User: I want to learn what makes a nanobody suit one surface of NifX, a nitrogen fixation protein from bacteria. These are the two chains, numbered sequentially from the first residue shown.
Target sequence: MRVGFATTDNILINDHFGWAKNFAIYEINFDGFNFLENRCFEEDDEEEEFNKIDKKIDALKDLKIIFVGNIGGVAAARVVKSGIHPIRSKPGDTIEGVMESLKAVLSKNPPPWLKKIIIKENAAAGRSV
Starting nanobody: QVQLQESGGGLVQAGGSLRLSCATSTHLSDINVAAWFRQAPGKEREFVAVLLIKSGRTDYANSVKNRFTISRDNAKNTVYLQMNSLKPEDTAVYYCAAVGRESLGNLGGNLYNWGQGTQVTVSS

The predicted pose of the binder on its target:
């Protein structure tokens, strides 16, 4: 599955969903994880706030989980409605630390929301686990 | 469960320098992330610096950029914080923190193991 991180430096999860100019994209499975790309977003001060949110969500629609330093309630609701699970990280949390933790959770006892994502993704790929 | 022990804190005049040390109970190759945080009286603990152990990549809080440097010595299993051009607002308890291989923290929660802290006081 693919996950994204709102980040200014590809180290810290330190940016607000609405203002983030960059998301670091990773692929993760039971065997490990790897960096895919940075997805960049331009700010357009003339564009309406909800249009900016929806455009960003559309550009991230292949992701199952996003990790952000912060996210507003309206944006979070729109992200969830689009099928993306948003997680608010704490100051100082790193992409590498979260990815290692996510790898460990996937191999042991994923929470119900993550288990649903895994089942749906496996069904789409023709896998039964 | 990595154990962390800070040292090197103390009293220093504004403009001065200190180097903090953080001894780890394990080899540094068993640590994914090393970091420093600080907490001033009456304030929340704040991020200071981070080092990704494998890549050597670092980042800093804006308030300490170009004044503080995080580094490590693999032979000594020690992480350092070099603090230059110290200001009275740098006065705080400084905490070493690490994410080890056995850290299974909450997704989006606090993943760090913490040291006991060392006091740094910068006099005007």
């Amino acid at each position: 599955m693919r996950v994204g991180f709102a980040t200014t430096d590809n180290i810290l999860i330190n940016d607000h969903f609405g203002w983030a100019k960059n998301f670091a994209i990773y692929e993760i499975n039971f065997d490990g994880f790897n960096f895919l790309e940075n997805r960049c977003f331009e700010e357009d001060d003339e564009e309406e706030e909800f249009n900016k949110i929806d455009k960003k969500i559309d550009a991230l629609k292949d992701l199952k989980i996003i990790f952000v330093g912060n996210i507003g309630g309206v944006a979070a609701a729109r992200v969830v409605k689009s099928g993306i699970h948003p997680i608010r990280s704490k100051p100082g949390d790193t992409i590498e630390g979260v990815m290692e933790s996510l790898k460990a959770v996937l191999s042991k006892n994923p929470p119900p929301w993550l288990k649903k994502i895994i089942i749906k993704e496996n069904a789409a790929a023709g896998r039964s686990v | 469960q990595v154990q962390l022990q800070e040292s090197g804190g103390g009293l220093v005049q504004a403009g001065g320098s200190l180097r903090l040390s953080c001894a780890t109970s394990t080899h540094l190759s068993d640590i994914n992330v090393a970091a420093w945080f600080r907490q001033a009286p009456g304030k929340e603990r704040e991020f200071v610096a981070v080092l990704l152990i494998k890549s050597g990549r670092t980042d800093y809080a804006n308030s300490v950029k170009n004044r503080f440097t995080i580094s490590r010595d693999n032979a000594k299993n020690t992480v350092y914080l070099q603090m230059n051009s110290l200001k009275p607002e740098d006065t705080a308890v400084y905490y070493c923190a690490a994410v080890g291989r056995e850290s299974l923290g909450n997704l989006g929660g606090n993943l760090y193991n913490w040291g006991q802290g060392t006091q740094v006081t910068v006099s005007s």
What does the nanobody cover?

Expert: It covers a groove-like mix of loops and helix. One target loop runs from Asp9 to Leu12, another from Lys90 to Thr94, and beside them lies a helical stretch from Glu96 to Val105, with Trp113 close by. Greasy side chains sit among acidic ones, and Gly92 leaves its backbone open. In the starting model, the binder's CDR2 works on the first loop: Leu52 rests on the target's Ile11, and Arg57 hydrogen-bonds to the backbone of Asp9. CDR3 covers the helix, with Leu107 against Ser101, Leu102 and Trp113, while Tyr112 meets Gly92. All of this is computed, not measured: a structure prediction model supplies the poses, and each substitution's effect is inferred from how that model scores the interface.

User: Start with two glycines in CDR3. The mutant is G105T+G108E. Gly105 lies near the target's Ser101, and Gly108 near the stretch from Ile87 to Asp93. What happens?

Expert: It comes out level with the starting design in the prediction, so the start remains the best design so far. Thr105 still only grazes Ser101, adding a light touch on the target's Val105. Glu108 has no lasting contact, where Gly108 had brushed several residues. A longer side chain at either position apparently finds no useful partner.

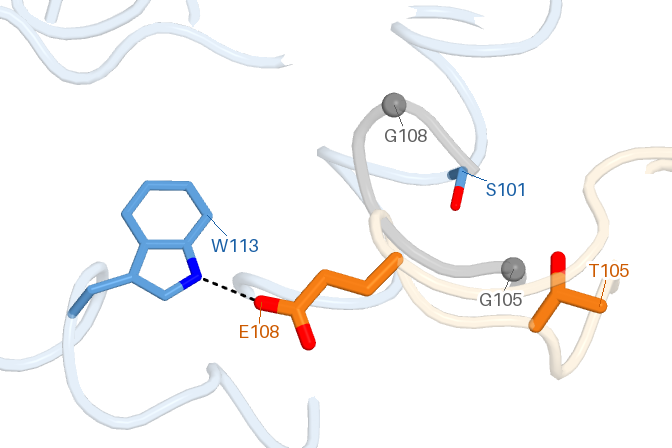
G105T and G108E in close-up, with the old side chains gray, the new ones orange, and the target's Ser101 and Trp113 blue. Only one of the repeated predictions is pictured each time, with dashes for its possible hydrogen bonds; the text counts only contacts that most of the models share.

User: Now L107M+Y112H, also in CDR3 and made from the starting design. Met is still greasy and His is still a ring. Is that close enough?

Expert: This mutant falls far behind in the prediction, and the starting design stays in place. Leu107 had been packed against the target's Ser101, Leu102 and Trp113, while the Tyr112 side chain both hydrogen-bonded to the backbone of Gly92 and lay against it. With both changed, the model offers no placement it trusts, so there are no new contacts to compare. His is smaller and more polar than Tyr, which may matter, but the pair cannot be separated.

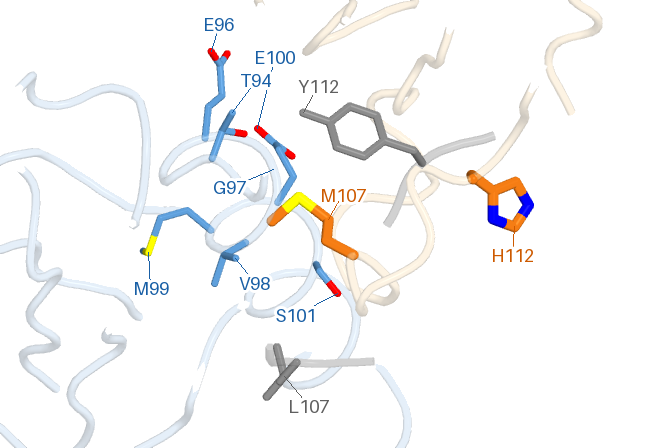
L107M and Y112H beside the target's Thr94, Glu96, Gly97, Val98, Met99, Glu100 and Ser101.

User: What about a single substitution in CDR2, L52Y? Leu52 sits on the target's Ile11.

Expert: Far behind again in the prediction, and here one residue carries the whole effect. The best design so far is still the start. Leu52 makes a greasy contact with Ile11; with Tyr52 the binder no longer has a dependable pose. A likely reason is size: Tyr is bulkier than Leu and also brings a polar hydroxyl to a greasy spot.

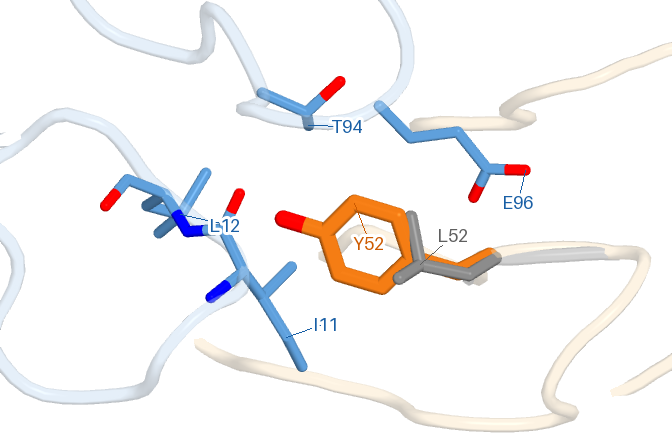
L52Y beside the target's Ile11, Leu12, Thr94 and Glu96.

User: Back to CDR3 with G100S+G108D. Gly100 has no steady contact with the target, and Gly108 skims the stretch from Ile87 to Asp93. How does this one do?

Expert: It comes out ahead in the prediction and becomes the best design so far, carrying Ser100 and Asp108 forward. The contacts do not explain why. Ser100 touches the target no more than Gly100 did, Asp108 brushes only Ile87 and Lys90, and the binder's Asp59 loses its contact with the target's Asp9. Asp near Lys90 is a sensible charge pairing, but no salt bridge is seen, and the pair hides which substitution helps.

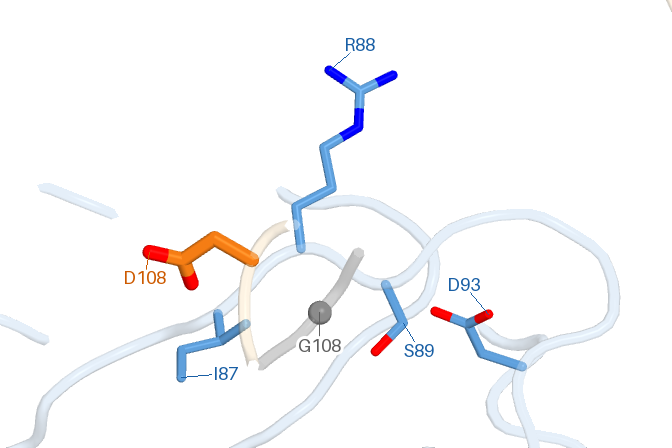
G108D beside the target's Ile87, Arg88, Ser89 and Asp93.

User: From that design, the next mutant is K54T+G105D+L107N. Lys54 in CDR2 has no steady target contact, while Gly105 and Leu107 both sit over the helix. What does the model say?

Expert: In the prediction it comes out far behind, so the Ser100 and Asp108 design is kept. Leu107 was again packed on Ser101, Leu102 and Trp113, and Gly105 was grazing Ser101 and Val105. The mutant's pose is too uncertain to read. Polar Asn is a poor stand-in for Leu against Leu102 and Trp113, which is a plausible cause, though the other two substitutions may share the blame.

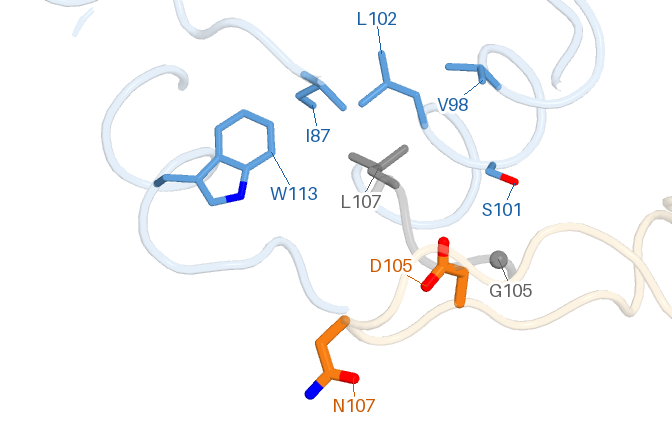
G105D and L107N beside the target's Ile87, Val98, Ser101, Leu102 and Trp113.

User: V99T is a quieter test: one CDR3 residue, nearly the same shape, but more polar. Val99 lightly touches the target's Gly97. Does it matter?

Expert: It does: the mutant comes out behind in the prediction, though not drastically, and it is set aside. Thr99 no longer holds the light contact with Gly97. Meanwhile the binder's Asp59 moves back against the target's Asp9, a meeting of like charges. Thr's added polarity probably suits this spot less well than Val.

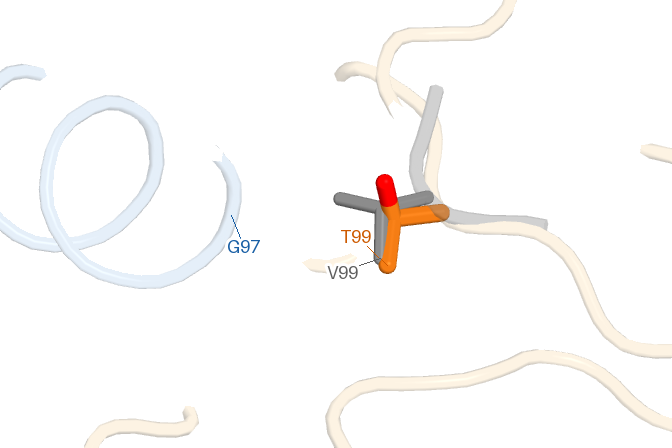
V99T beside the target's Gly97.

User: Next is R57T+L104M+L107E. Arg57 is the CDR2 residue bonded to the backbone of Asp9, Leu104 lies on the target's Lys108, and Leu107 is on the helix. Where does it land?

Expert: Far behind the best design so far, which is unchanged. Three contacts are disturbed at once: Arg57's hydrogen bond and its packing on Ile11, Leu104's place on Lys108, and Leu107's greasy seat. No reliable complex comes out of the model. Putting a negative charge where Leu107 met Leu102 and Trp113 looks costly, but the trio does not isolate it.

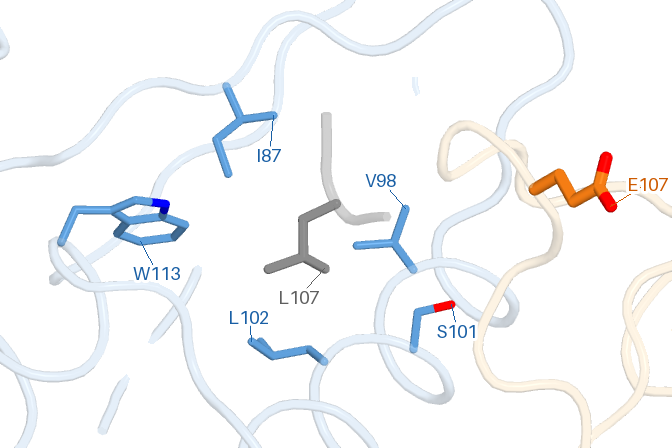
L107E beside the target's Ile87, Val98, Ser101, Leu102 and Trp113.

User: Then keep everything greasy: L107F+D108I+Y112L, all in CDR3. Does that suit the surface better?

Expert: No, this mutant also trails far behind in the prediction, and Ser100 with Asp108 remains the design to beat. Leu107 loses its shape to a larger ring, Asp108 its charge near Lys90, and Tyr112 the side chain that bonds to Gly92's backbone. Leu cannot make that hydrogen bond, a likely part of the problem. The predicted pose is again not dependable, so the shares stay unknown.

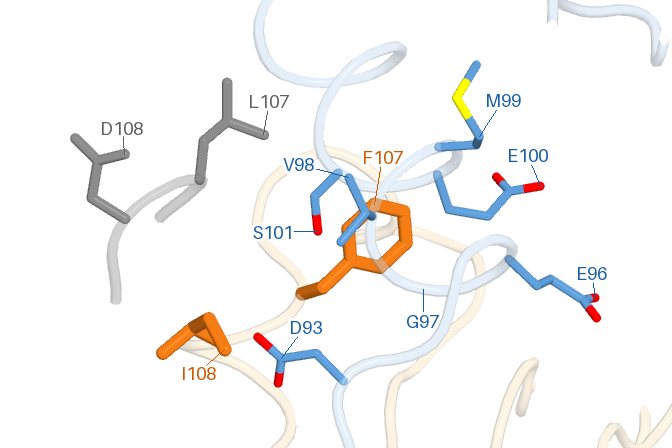
L107F and D108I beside the target's Asp93, Glu96, Gly97, Val98, Met99, Glu100 and Ser101.

User: Now CDR1 joins in, with N32I+V33A+D108G. Asn32 lies on the target's Glu100, Val33 brushes Thr94, Glu96 and Gly97, and position 108 returns to its original Gly. What is the verdict?

Expert: Ahead in the prediction, so this becomes the best design so far, with Ile32, Ala33, Ser100 and Gly108. Ile32 reaches both Glu96 and Glu100, while Ala33 keeps only a brush with Thr94. Elsewhere, the binder's Arg101 forms a salt bridge with Glu100 and Phe47 reaches Pro91, though Leu104 lets go of Lys108. The new opposite-charge pairing may explain some of the gain; which substitution brings it about is unclear.

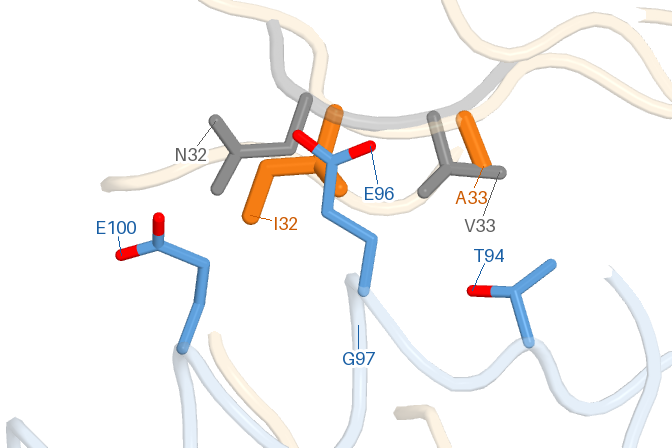
N32I and V33A beside the target's Thr94, Glu96, Gly97 and Glu100.

User: In that design Leu104 packs on the target's Glu100, Ser101 and Ala104. With an acidic residue there, how does L104K alone fare?

Expert: It drops far behind in the prediction, and Leu104 stays. Lys104 holds no steady contact with the target, and the binder's Leu107 also loses its touch on Val105. The charge does not secure Glu100 here. Leu's compact, greasy side chain seems the better match for this patch.

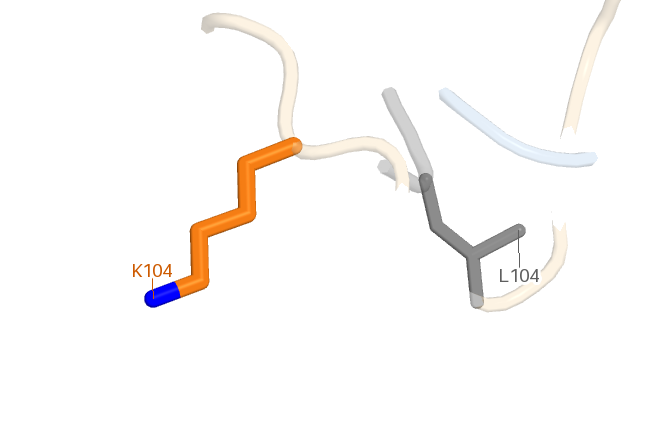
L104K in close-up, where no target residue is near enough to be drawn.

User: Consider T58S+D59T+Y112V. It removes the binder's Asp59, which sits uncomfortably near the target's Asp9. Does that relief pay off?

Expert: Not in this combination: the mutant comes out far behind in the prediction and is dropped. Asp59 does face a like charge, but it also packs on Asp9 and Leu12. Thr58 only grazes Ile11. Val112, meanwhile, lacks the polar group with which Tyr112 bonds to Gly92's backbone, a plausible cause. Without a credible pose, the effect of D59T on its own stays open.

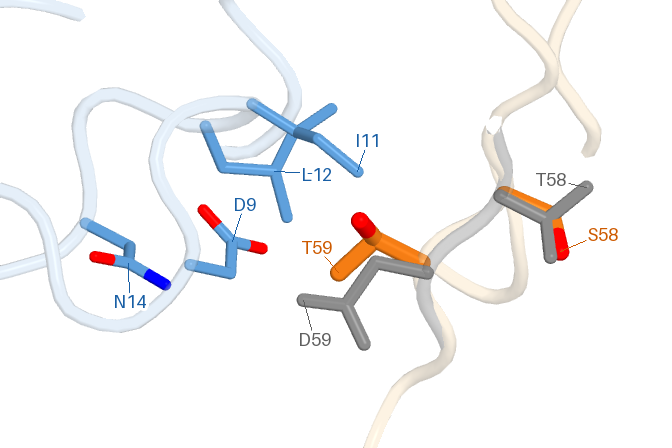
T58S and D59T beside the target's Asp9, Ile11, Leu12 and Asn14.

User: Another substitution at that Asp comes in D59M+L104H+L107Y. How does this mutant compare with the best design so far?

Expert: It ends up far behind in the prediction, leaving the best design so far untouched. Both CDR3 leucines are replaced together: Leu104 from Glu100, Ser101 and Ala104, and Leu107 from Leu102, Val105 and Trp113. His and Tyr are larger and more polar than Leu, which probably suits those seats poorly. The model cannot place the mutant with confidence, so Met59 goes unjudged.

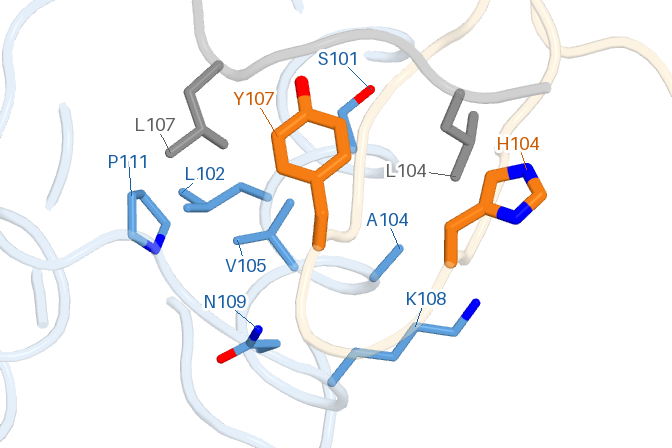
L104H and L107Y beside the target's Ser101, Leu102, Ala104, Val105, Lys108, Asn109 and Pro111.

User: N106D changes one CDR3 residue from neutral to negative. Asn106 just brushes the target's Ser101. What does the charge do?

Expert: The mutant comes out ahead in the prediction, so Asp106 joins the best design so far. Residue 106 now makes a hydrogen bond to Ser101, but through its backbone, not its new side chain. Leu111 also settles on the target's Asp93, while Phe47 loses Pro91. The added bond may account for the gain; how the charge favors it is not evident from the contacts.

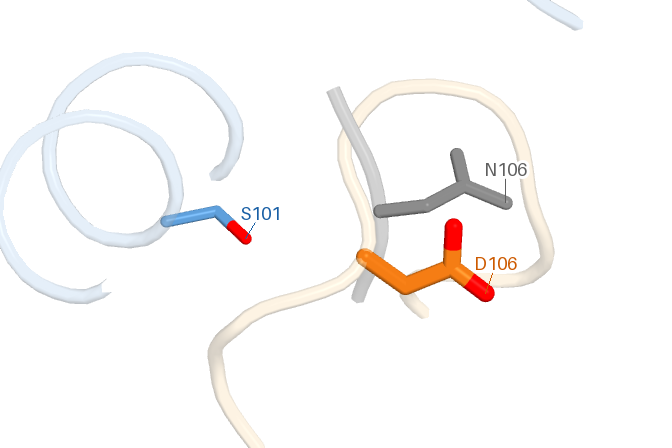
N106D beside the target's Ser101.

User: Then A33R+D106S. Ala33 in CDR1 brushes Thr94, and acidic residues are nearby. Could Arg use them?

Expert: The prediction puts this mutant far behind, and Ala33 and Asp106 are retained. Arg is far larger than Ala, so crowding beside Thr94 is a reasonable suspicion. Yet Asp106, whose backbone bonds to Ser101, is changed too, and no firm pose emerges to divide the loss.

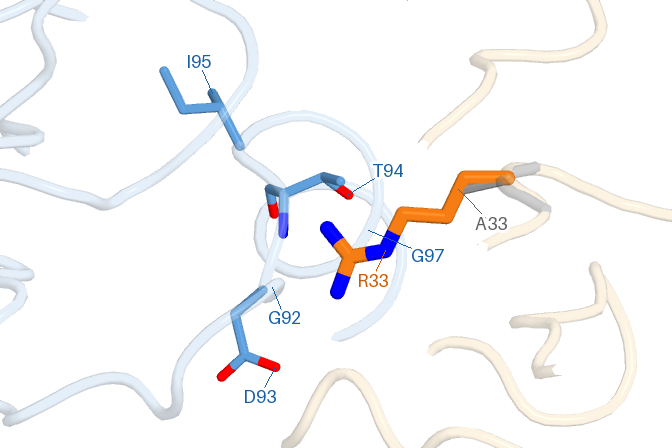
A33R beside the target's Gly92, Asp93, Thr94, Ile95 and Gly97.

User: And the opposite direction at that position, A33G+G105L? Gly105 now has its own backbone hydrogen bond to Ser101.

Expert: Far behind as well, so the Asp106 design holds its place. Ala33 loses its small side chain, while Gly105 gains a bulky one next to the helix. That bulk may disturb the backbone bond to Ser101, but the model gives no trustworthy pose, and either substitution could be responsible.

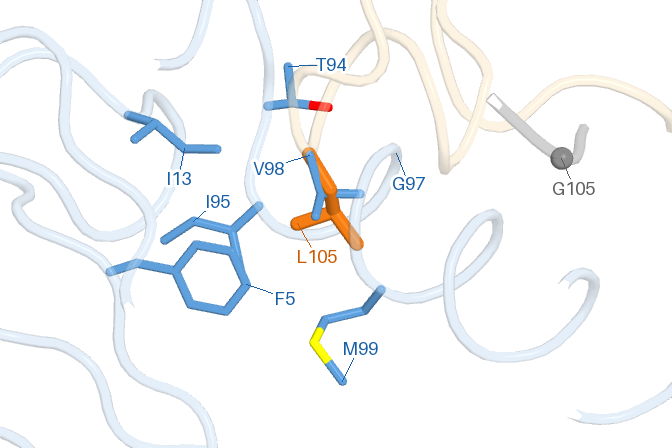
G105L beside the target's Phe5, Ile13, Thr94, Ile95, Gly97, Val98 and Met99.

User: So which design stands at the end?

Expert: The one carrying N32I+V33A+G100S+N106D relative to the start, with position 108 back to Gly. It comes out far ahead of the starting design in the prediction, with a confidently modelled interface. Whether it really binds is unknown.
Final sequence: QVQLQESGGGLVQAGGSLRLSCATSTHLSDIIAAAWFRQAPGKEREFVAVLLIKSGRTDYANSVKNRFTISRDNAKNTVYLQMNSLKPEDTAVYYCAAVSRESLGDLGGNLYNWGQGTQVTVSS

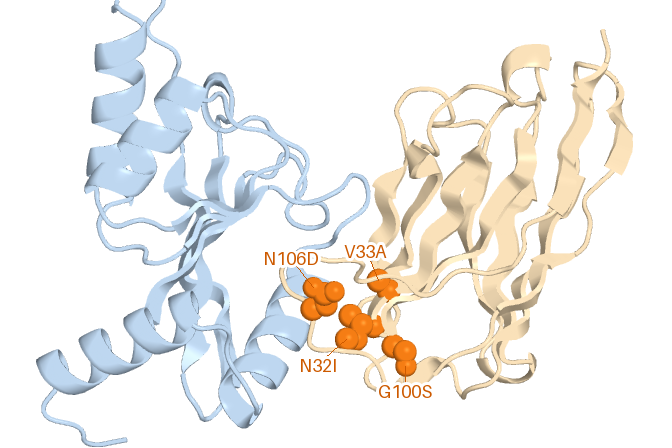
The whole final complex, with the target pale blue, the binder pale orange, and the side chains that differ from the start as orange spheres.

User: What does this target want from a binder?

Expert: The predictions favor compact greasy side chains at the core. Leu52 belongs on Ile11, and Leu104 on the helix near Ala104; L52Y and L104K each fail alone. Leu107 sits by Leu102 and Trp113, and every replacement tried there falls far behind, though always in company. Val99 is modestly better than Thr.

Around that core, polar groups should meet specific partners. Tyr112 bonds to Gly92's backbone and Arg57 to that of Asp9; mutants losing either do badly, but never in isolation. Arg101 pairs with Glu100 and Asn110 bonds to Lys90, both untested by substitution. Asp106 is favored on its own evidence, Ile32 only as part of a group.

Keep position 33 small, with Ala the safest choice so far, and keep Gly at 105, where Thr gains nothing and larger losses come in combinations. Position 108 is less settled, since Gly and Asp each appear in mutants that come out ahead. Asp59 near Asp9 looks like a flaw, yet no mutant tests it alone. Above all, avoid bulk on Ile11 and charge in Leu104's seat.